# Editing an antibody Fv against an AlpA family phage regulatory protein

A lysine, long and positively charged, follows a tyrosine and a proline in one loop of this target, the AlpA family phage regulatory protein from Alkanindiges illinoisensis. All structures and outcomes here were computed, with each edit judged by comparing predicted interface scores, and nothing was measured.

Target sequence: MQHNTLPSGANIRFMRLPEVLARYPVSRSSWWRGIKAGQYPKPYKLSANVTAWLESDIESFLQSLANQQGAGHE

Starting Fv: VH: EVQLVESGGGLVQPGGSLRLSCAASGFSIYYYAIHWVRQAPGKGLEWVGAIYPYYGITNYADSVKGRFTISADTSKNTAYLQMNSLRAEDTAVYYCARNIGTSPGRPLAYWGQGTLVTVSS VL: DIQMTQSPSSLSASVGDRVTITCRASQVIDDDLAWYQQKPGKAPKLLIYAADLLQSGVPSRFSGSGSGTDFTLTISSLQPEDFATYYCQQYDEFPFTFGQGTKVEIK

Predicted complex (target, then binder):
């Protein structure tokens, strides 16, 4: 069995960069630097010219930040 | 601070079973991948598998597929490695590790101290 | 599965030497490449990730380079505490795979 990075049975929706930045408002350059540094979710290449993020990856990232603020200060 | 502590290692006979625990603190395992990596005595590192609790998915190396199961109990902030049908070649120090960031497919920045599993008659 | 081949398997060097370890992937992995240091009896420690990014707390004498299939870890001036085994690891796709390791001995 090969590895599987897509969630099974979950809502599968892709978001393009403008939608991602609407949810997490950093500059485009900061977003790409964070991806390389492992801070932000990696995109998928849906085609040669289409880059998108799995919505569940973005939601997990955003929810983890909210949890980290509540838990990381204890 | 992020901490991972493995436990449950020991001596077991071939064909036996053993469950390892990976207790996490300083973060919620729900949002992060927890990986298991093993190292046979005097040998290199071998990735065993991972669980992604948010997504409800697991991945396994071919060498353990069908024999090992990774699970997580978010309420205890603990991941588990259930090892069945153990073989001599499963003898190793087992580490749990967390990725550097919040999403899948990232390198392993945080490691536990490891727990030794010995499979011997 | 992506095979990771390290070279050399072991080396001996003097304090102050420049040490270079190479890692080759059996297919393109872009920059999804990490380097780990492991000392006897200890867990691996992440040194470099994304091929060339230095992990926090890692001395600047460590550097990484490469992309695609060919990657290099360099220690610019070997110190006594750098006696360890070094592993490369791809994280481009599952299963994650490690190189076989390079043992660095200091004379």

HC and LC mark the binder's heavy and light chains, each numbered sequentially. The baseline is the best design at each point. It began as the starting Fv, which the model could not place confidently on the target.

## 1. HC Tyr32 to His and HC Gly101 to Tyr

This design was inferior to the baseline by the score. It put a smaller, more polar ring in CDR-H1 and a bulky one at a flexible CDR-H3 glycine. Neither version had a reliable pose, so contacts could not explain the drop.

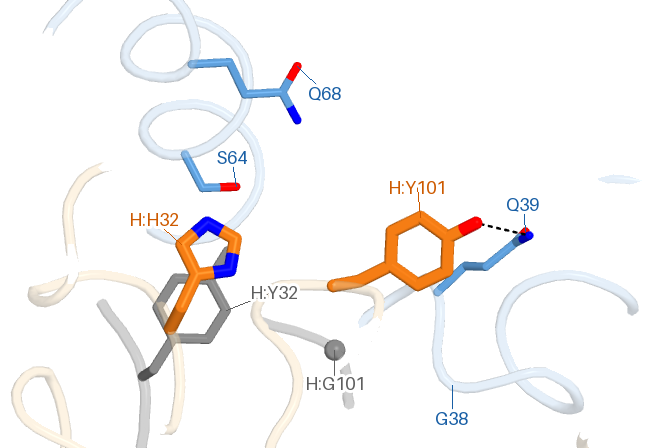
HC Tyr32 to His and HC Gly101 to Tyr near target Gly38, Gln39, Ser64 and Gln68, with old side chains gray, new ones orange and target residues blue. These views use one predicted model apiece and draw its polar contacts as dashes; some don't hold up in repeat predictions, and the text doesn't count them.

## 2. HC Tyr54 to His and LC Phe94 to Leu

Predicted affinity was lower with this pair. Both edits shrank aromatic side chains, in CDR-H2 and CDR-L3 respectively, but the docking stayed uncertain and neither could be blamed alone.

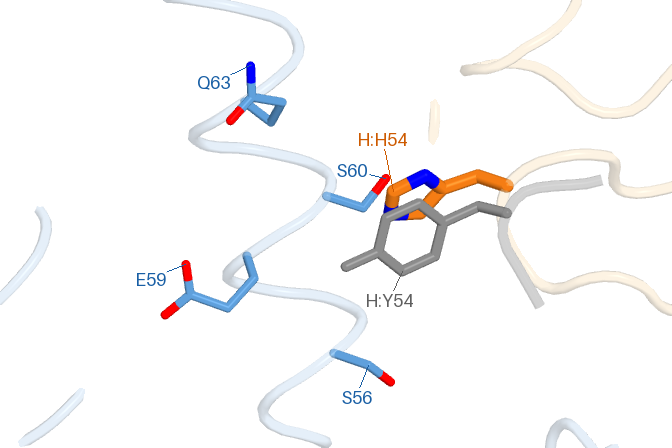
HC Tyr54 to His beside target Ser56, Glu59, Ser60 and Gln63.

## 3. HC Tyr55 to Arg and HC Gly101 to Gln

By the score, the result was inferior. CDR-H2 traded a ring for a flexible positive charge, and CDR-H3 gained a polar amide. No dependable interface emerged to show which mattered.

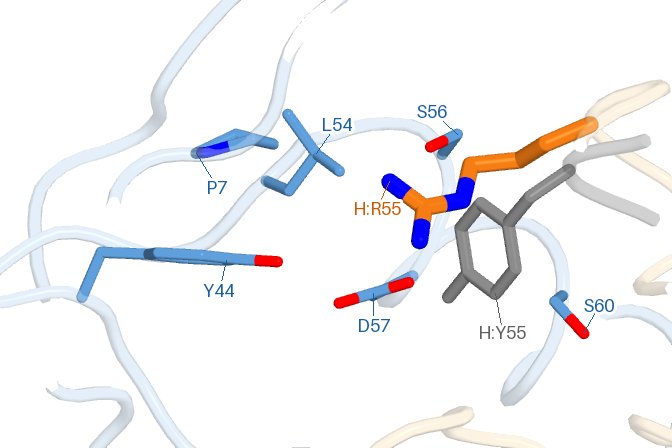
HC Tyr55 to Arg with target Pro7, Leu54, Ser56, Asp57 and Ser60.

## 4. HC Tyr54 to Leu

This single edit gave lower predicted affinity. Leucine kept hydrophobic bulk in CDR-H2 but lacked the flat ring and hydroxyl. That suggested tyrosine offered something useful, although the pose was too uncertain to say what.

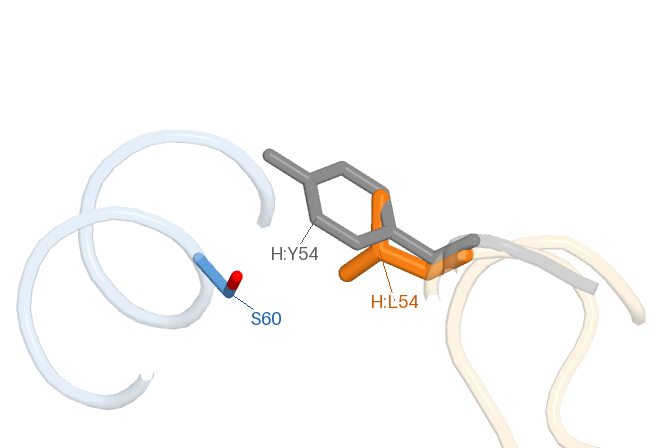
HC Tyr54 to Leu near target Ser60, with the old binder laid onto the new pose.

## 5. LC Ala50 to Lys and LC Asp52 to Ser

The pair proved inferior by the score. Adding a lysine and removing an aspartate made CDR-L2 more positive, but without a trustworthy pose I could not tie the loss to charge.

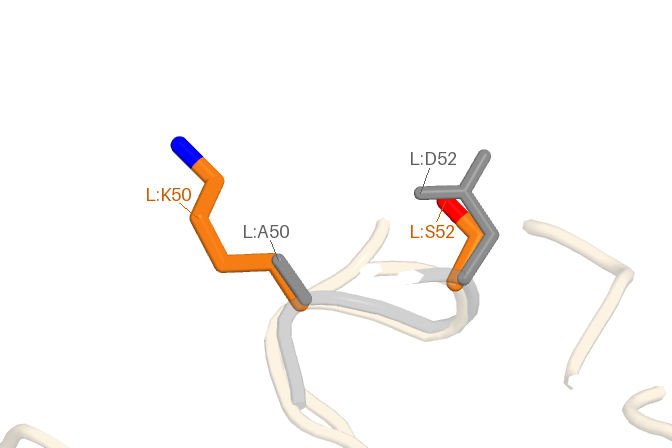
LC Ala50 to Lys and LC Asp52 to Ser, with the old binder laid onto the new pose and no target residue close enough to draw.

## 6. HC Ile57 to Asn and LC Asp32 to Glu

Predicted affinity was essentially unchanged, and the baseline stayed. CDR-H2 became more polar, while the CDR-L1 acid grew by one methylene. The Fv still had no settled position.

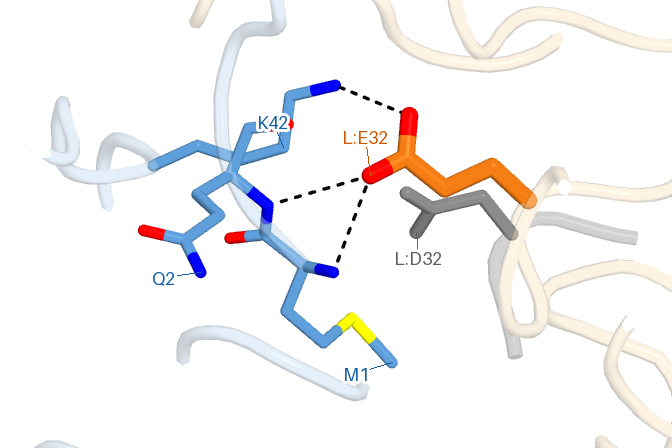
LC Asp32 to Glu near target Met1, Gln2 and Lys42.

## 7. LC Asp92 to Tyr

This design was about level with the baseline by the score and was not kept. Replacing a CDR-L3 charge with an aromatic ring left the docking unresolved.

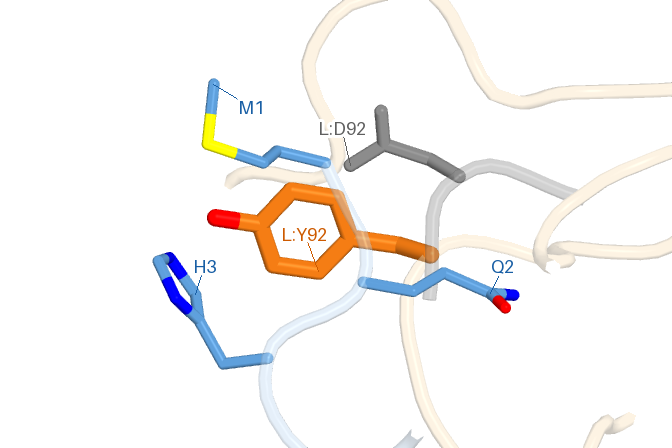
LC Asp92 to Tyr beside target Met1, Gln2 and His3.

## 8. HC Arg106 to Tyr and LC Asp32 to Glu

Predicted affinity was higher, and both edits entered the baseline. A confident pose appeared for the first time. HC Tyr106, in CDR-H3, hydrogen-bonded to the backbone of target Ile35 and Tyr40 and lay against Gly38, Tyr40 and Lys42. LC Glu32 formed a salt bridge with that same lysine and touched target Met1.

Plausibly, the old arginine was repelled by target Lys42, whereas tyrosine could rest against its hydrocarbon stem. The glutamate had not helped alongside a different partner in design 6, but neither edit was tested alone, so the credit belonged to the pair.

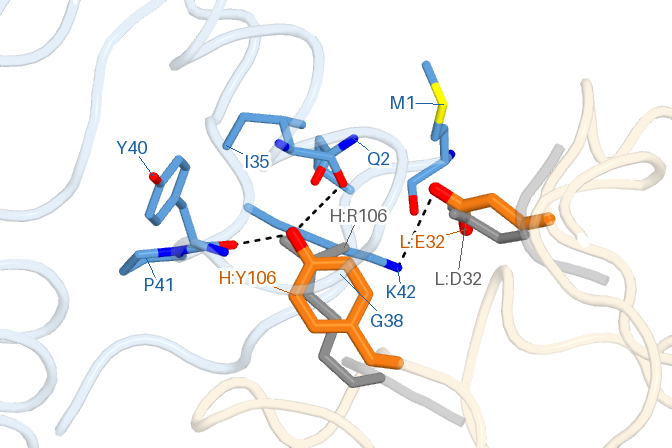
HC Arg106 to Tyr and LC Asp32 to Glu around target Met1, Ile35, Gly38, Tyr40 and Lys42.

## 9. HC Tyr54 to Leu

On the new baseline, this edit was far inferior by the score. HC Tyr54 had rested against target Ser60, and with leucine the whole pose became unreliable. A flat ring probably covered that small helical residue better than a branched chain could, consistent with design 4.

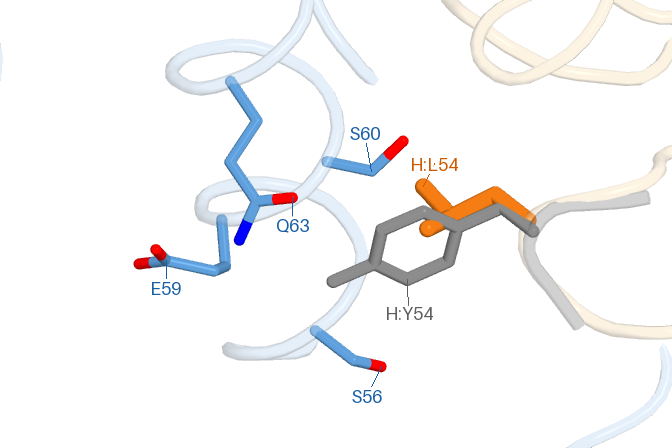
HC Tyr54 to Leu near target Ser56, Glu59, Ser60 and Gln63, with the variant laid onto the earlier design's pose.

## 10. LC Asp92 to Tyr

This time the edit was superior by the score and was carried forward. LC Asp92 had packed against target Met1 and hydrogen-bonded to its backbone, while the tyrosine only grazed Met1, Gln2 and His3. Elsewhere, LC Tyr49 lost a hydrogen bond to the backbone of target Ala37, and LC Leu53 lost contact with that alanine.

These losses did not explain the gain. The contrast with design 7 suggested that the edit helped only once the Fv had a defined pose.

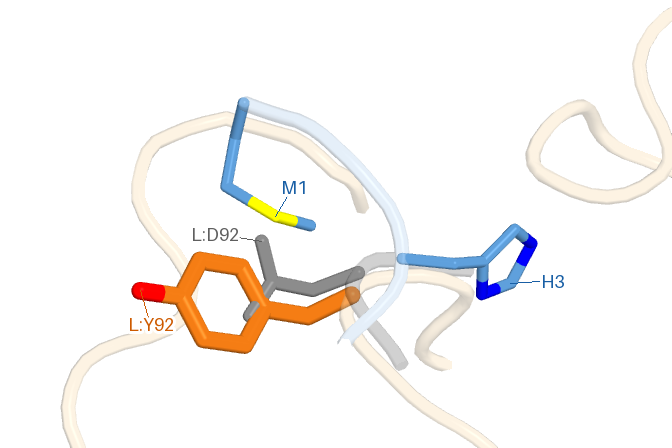
LC Asp92 to Tyr next to target Met1 and His3.

## 11. HC Tyr106 to Leu and LC Leu53 to Gln

Predicted affinity was much lower, and confidence in the pose vanished. Leucine could not replace the hydrogen bonds from HC Tyr106 to the backbone of target Ile35 and Tyr40. In CDR-L2, glutamine made polar a side chain that had leaned on target Lys36. Either change could have done the damage.

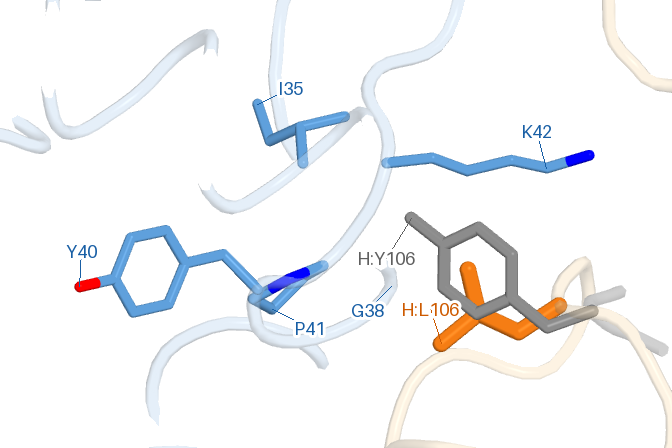
HC Tyr106 to Leu among target Ile35, Gly38, Tyr40, Pro41 and Lys42.

## 12. HC Tyr31 to Trp

The design was greatly inferior by the score. HC Tyr31, in CDR-H1, had lain along a target helix, touching Ser60, Gln63, Ser64 and Asn67. With tryptophan, no reliable pose remained. Being aromatic was not enough, perhaps because the wider double ring fitted this polar surface poorly.

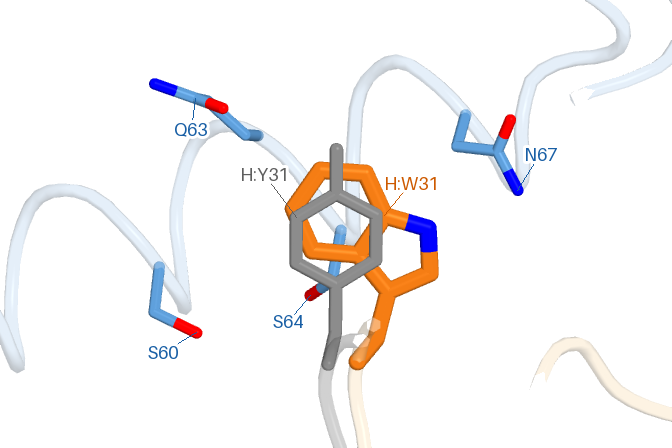
HC Tyr31 to Trp against target Ser60, Gln63, Ser64 and Asn67.

## 13. HC Thr102 to Lys

Here predicted affinity was far lower. The CDR-H3 threonine had only brushed target Pro41, Phe61 and Ser64, whereas lysine packed against Ser64 and hydrogen-bonded to it. New hydrogen bonds also joined HC Tyr31 to target Asn67, HC Tyr55 to the target Ser56 backbone, and LC Tyr49 to the target Ala37 backbone. HC Ile100 lost its packing on target Gly38.

The contacts did not readily explain so large a drop. Placing a charge near a partly nonpolar patch may have been costly, and extra hydrogen bonds clearly did not guarantee a better prediction.

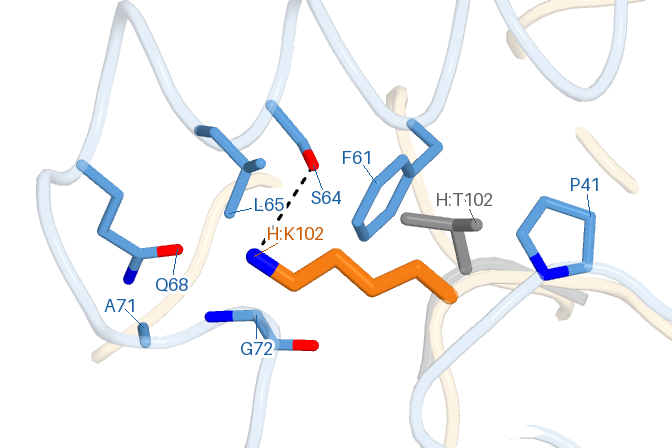
HC Thr102 to Lys with target Pro41, Phe61, Ser64, Leu65 and Gln68.

## 14. HC Tyr54 to His and HC Tyr106 to Arg

This combination was far inferior by the score. It replaced both the tyrosine covering target Ser60 and the one bonded to the target's Ile35 and Tyr40 backbone, and the docking became uncertain. Restoring arginine near target Lys42 may have brought back repulsion, but the histidine could also have contributed.

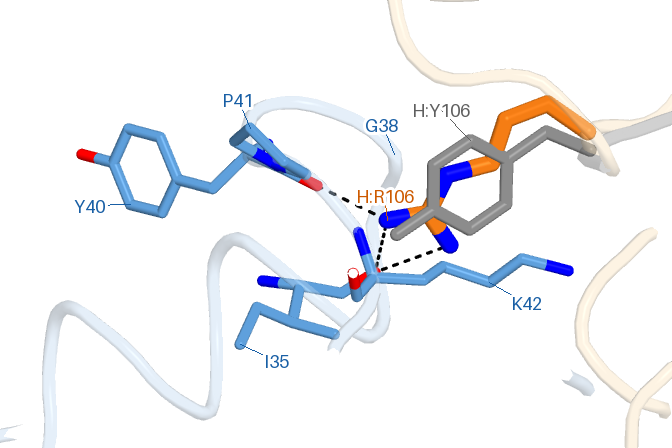
HC Tyr106 to Arg near target Ile35, Gly38, Tyr40, Pro41 and Lys42.

## 15. LC Leu53 to Thr and LC Phe96 to Asp

The pair left predicted affinity much lower, with no dependable pose. Threonine offered less hydrophobic surface than the leucine that had touched target Lys36. LC Phe96, in CDR-L3, had no consistent target contact, but this position often packs against the heavy chain, so a charge might have disturbed the Fv itself.

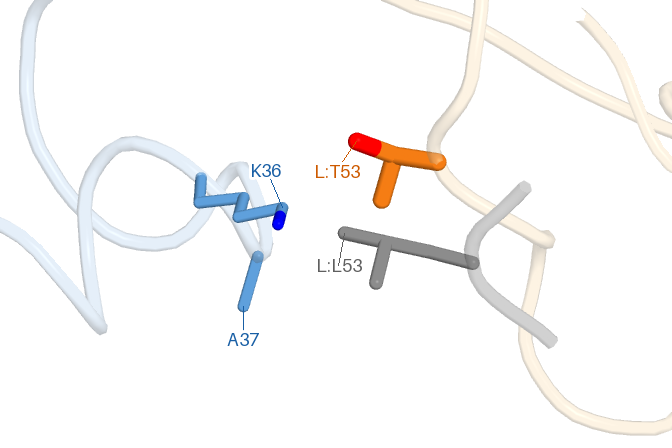
LC Leu53 to Thr beside target Lys36 and Ala37.

## 16. HC Tyr31 to Asp and HC Tyr106 to Gln

By the score, this design was markedly inferior. It removed one ring from the target helix around Ser64 and another from the loop around Gly38, and the model could no longer place the Fv confidently. Both replacements could hydrogen-bond, so lost shape and packing seemed a likely cause, though their effects could not be separated.

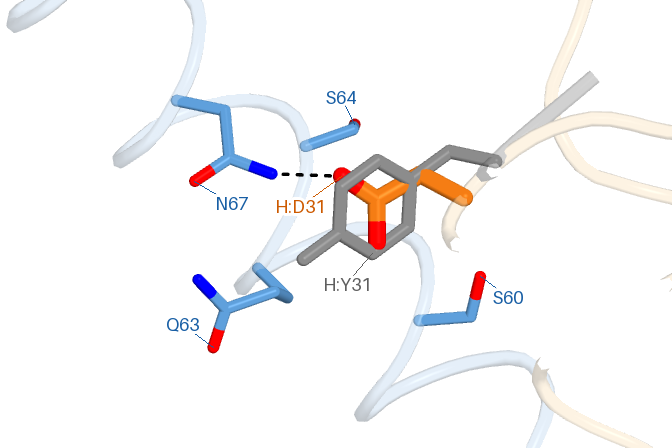
HC Tyr31 to Asp near target Ser60, Gln63, Ser64 and Asn67.

## 17. LC Tyr49 to Val

Predicted affinity was much higher, and this became the baseline. The framework position just before CDR-L2 packed against target Ala37 with either side chain. With valine, LC Leu53 regained contact with Ala37, and the LC Tyr91 backbone gained a hydrogen bond to target Lys42. HC Tyr31 lost contact with target Ser60, and LC Asp31 lost a salt bridge to target Lys36.

My inference was that the smaller side chain let the light chain settle more snugly against the target.

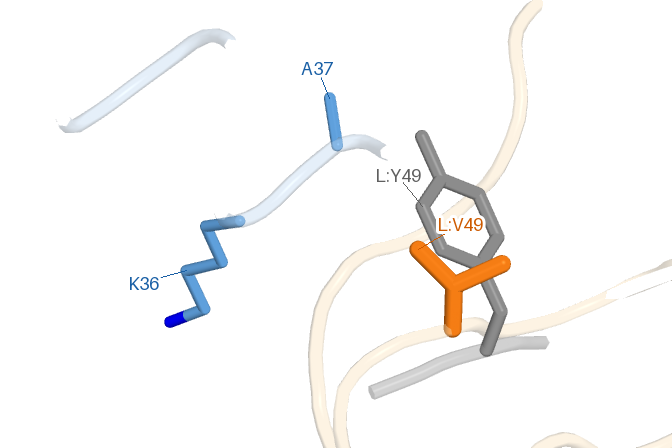
LC Tyr49 to Val beside target Lys36 and Ala37.

## What the target wants from a binder

Design 17 was the best overall, far superior to the start by the score and with a confidently predicted interface. It carried HC Arg106 to Tyr, LC Asp32 to Glu, LC Asp92 to Tyr and LC Tyr49 to Val.

Final Fv: VH: EVQLVESGGGLVQPGGSLRLSCAASGFSIYYYAIHWVRQAPGKGLEWVGAIYPYYGITNYADSVKGRFTISADTSKNTAYLQMNSLRAEDTAVYYCARNIGTSPGYPLAYWGQGTLVTVSS VL: DIQMTQSPSSLSASVGDRVTITCRASQVIDDELAWYQQKPGKAPKLLIVAADLLQSGVPSRFSGSGSGTDFTLTISSLQPEDFATYYCQQYYEFPFTFGQGTKVEIK

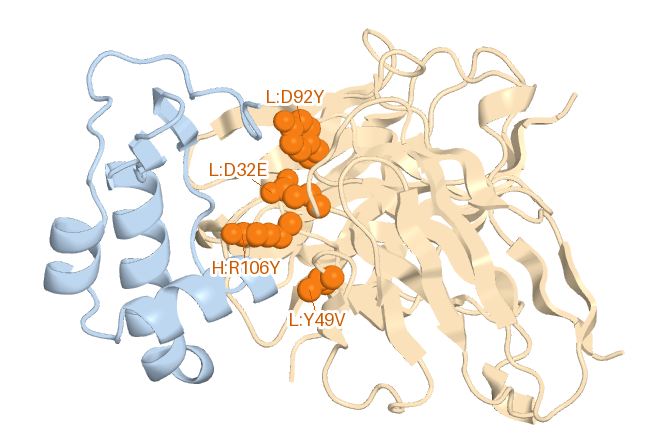
The whole final complex, with the target pale blue, the binder pale orange and side chains that differ from the start as orange spheres.

The predictions favored surrounding target Lys42 with an acid at LC Glu32, backbone hydrogen bonds from HC Gly105 and LC Tyr91, and the ring of HC Tyr106. That tyrosine also bonded to the neighboring target backbone and shared Gly38 with HC Ile100.

At target Lys36 and Ala37, they favored the modest hydrophobic side chains of LC Val49, Ala50 and Leu53, with LC Asp52 pairing with the lysine. LC Tyr92 was preferred to aspartate beside target Met1.

Along the target helix from Ser56 to Asn67, the favored design used tyrosines. HC Tyr31 and Tyr54 supplied packing, HC Tyr52 hydrogen-bonded to target Ser60, and HC Tyr55 bonded to target Ser56 and Asp57.

Single edits argued against Trp at HC 31, Leu at HC 54 and Lys at HC 102. Paired edits, less conclusively, argued against replacing HC Tyr106, making LC 53 polar, charging LC 96 or making CDR-L2 more positive.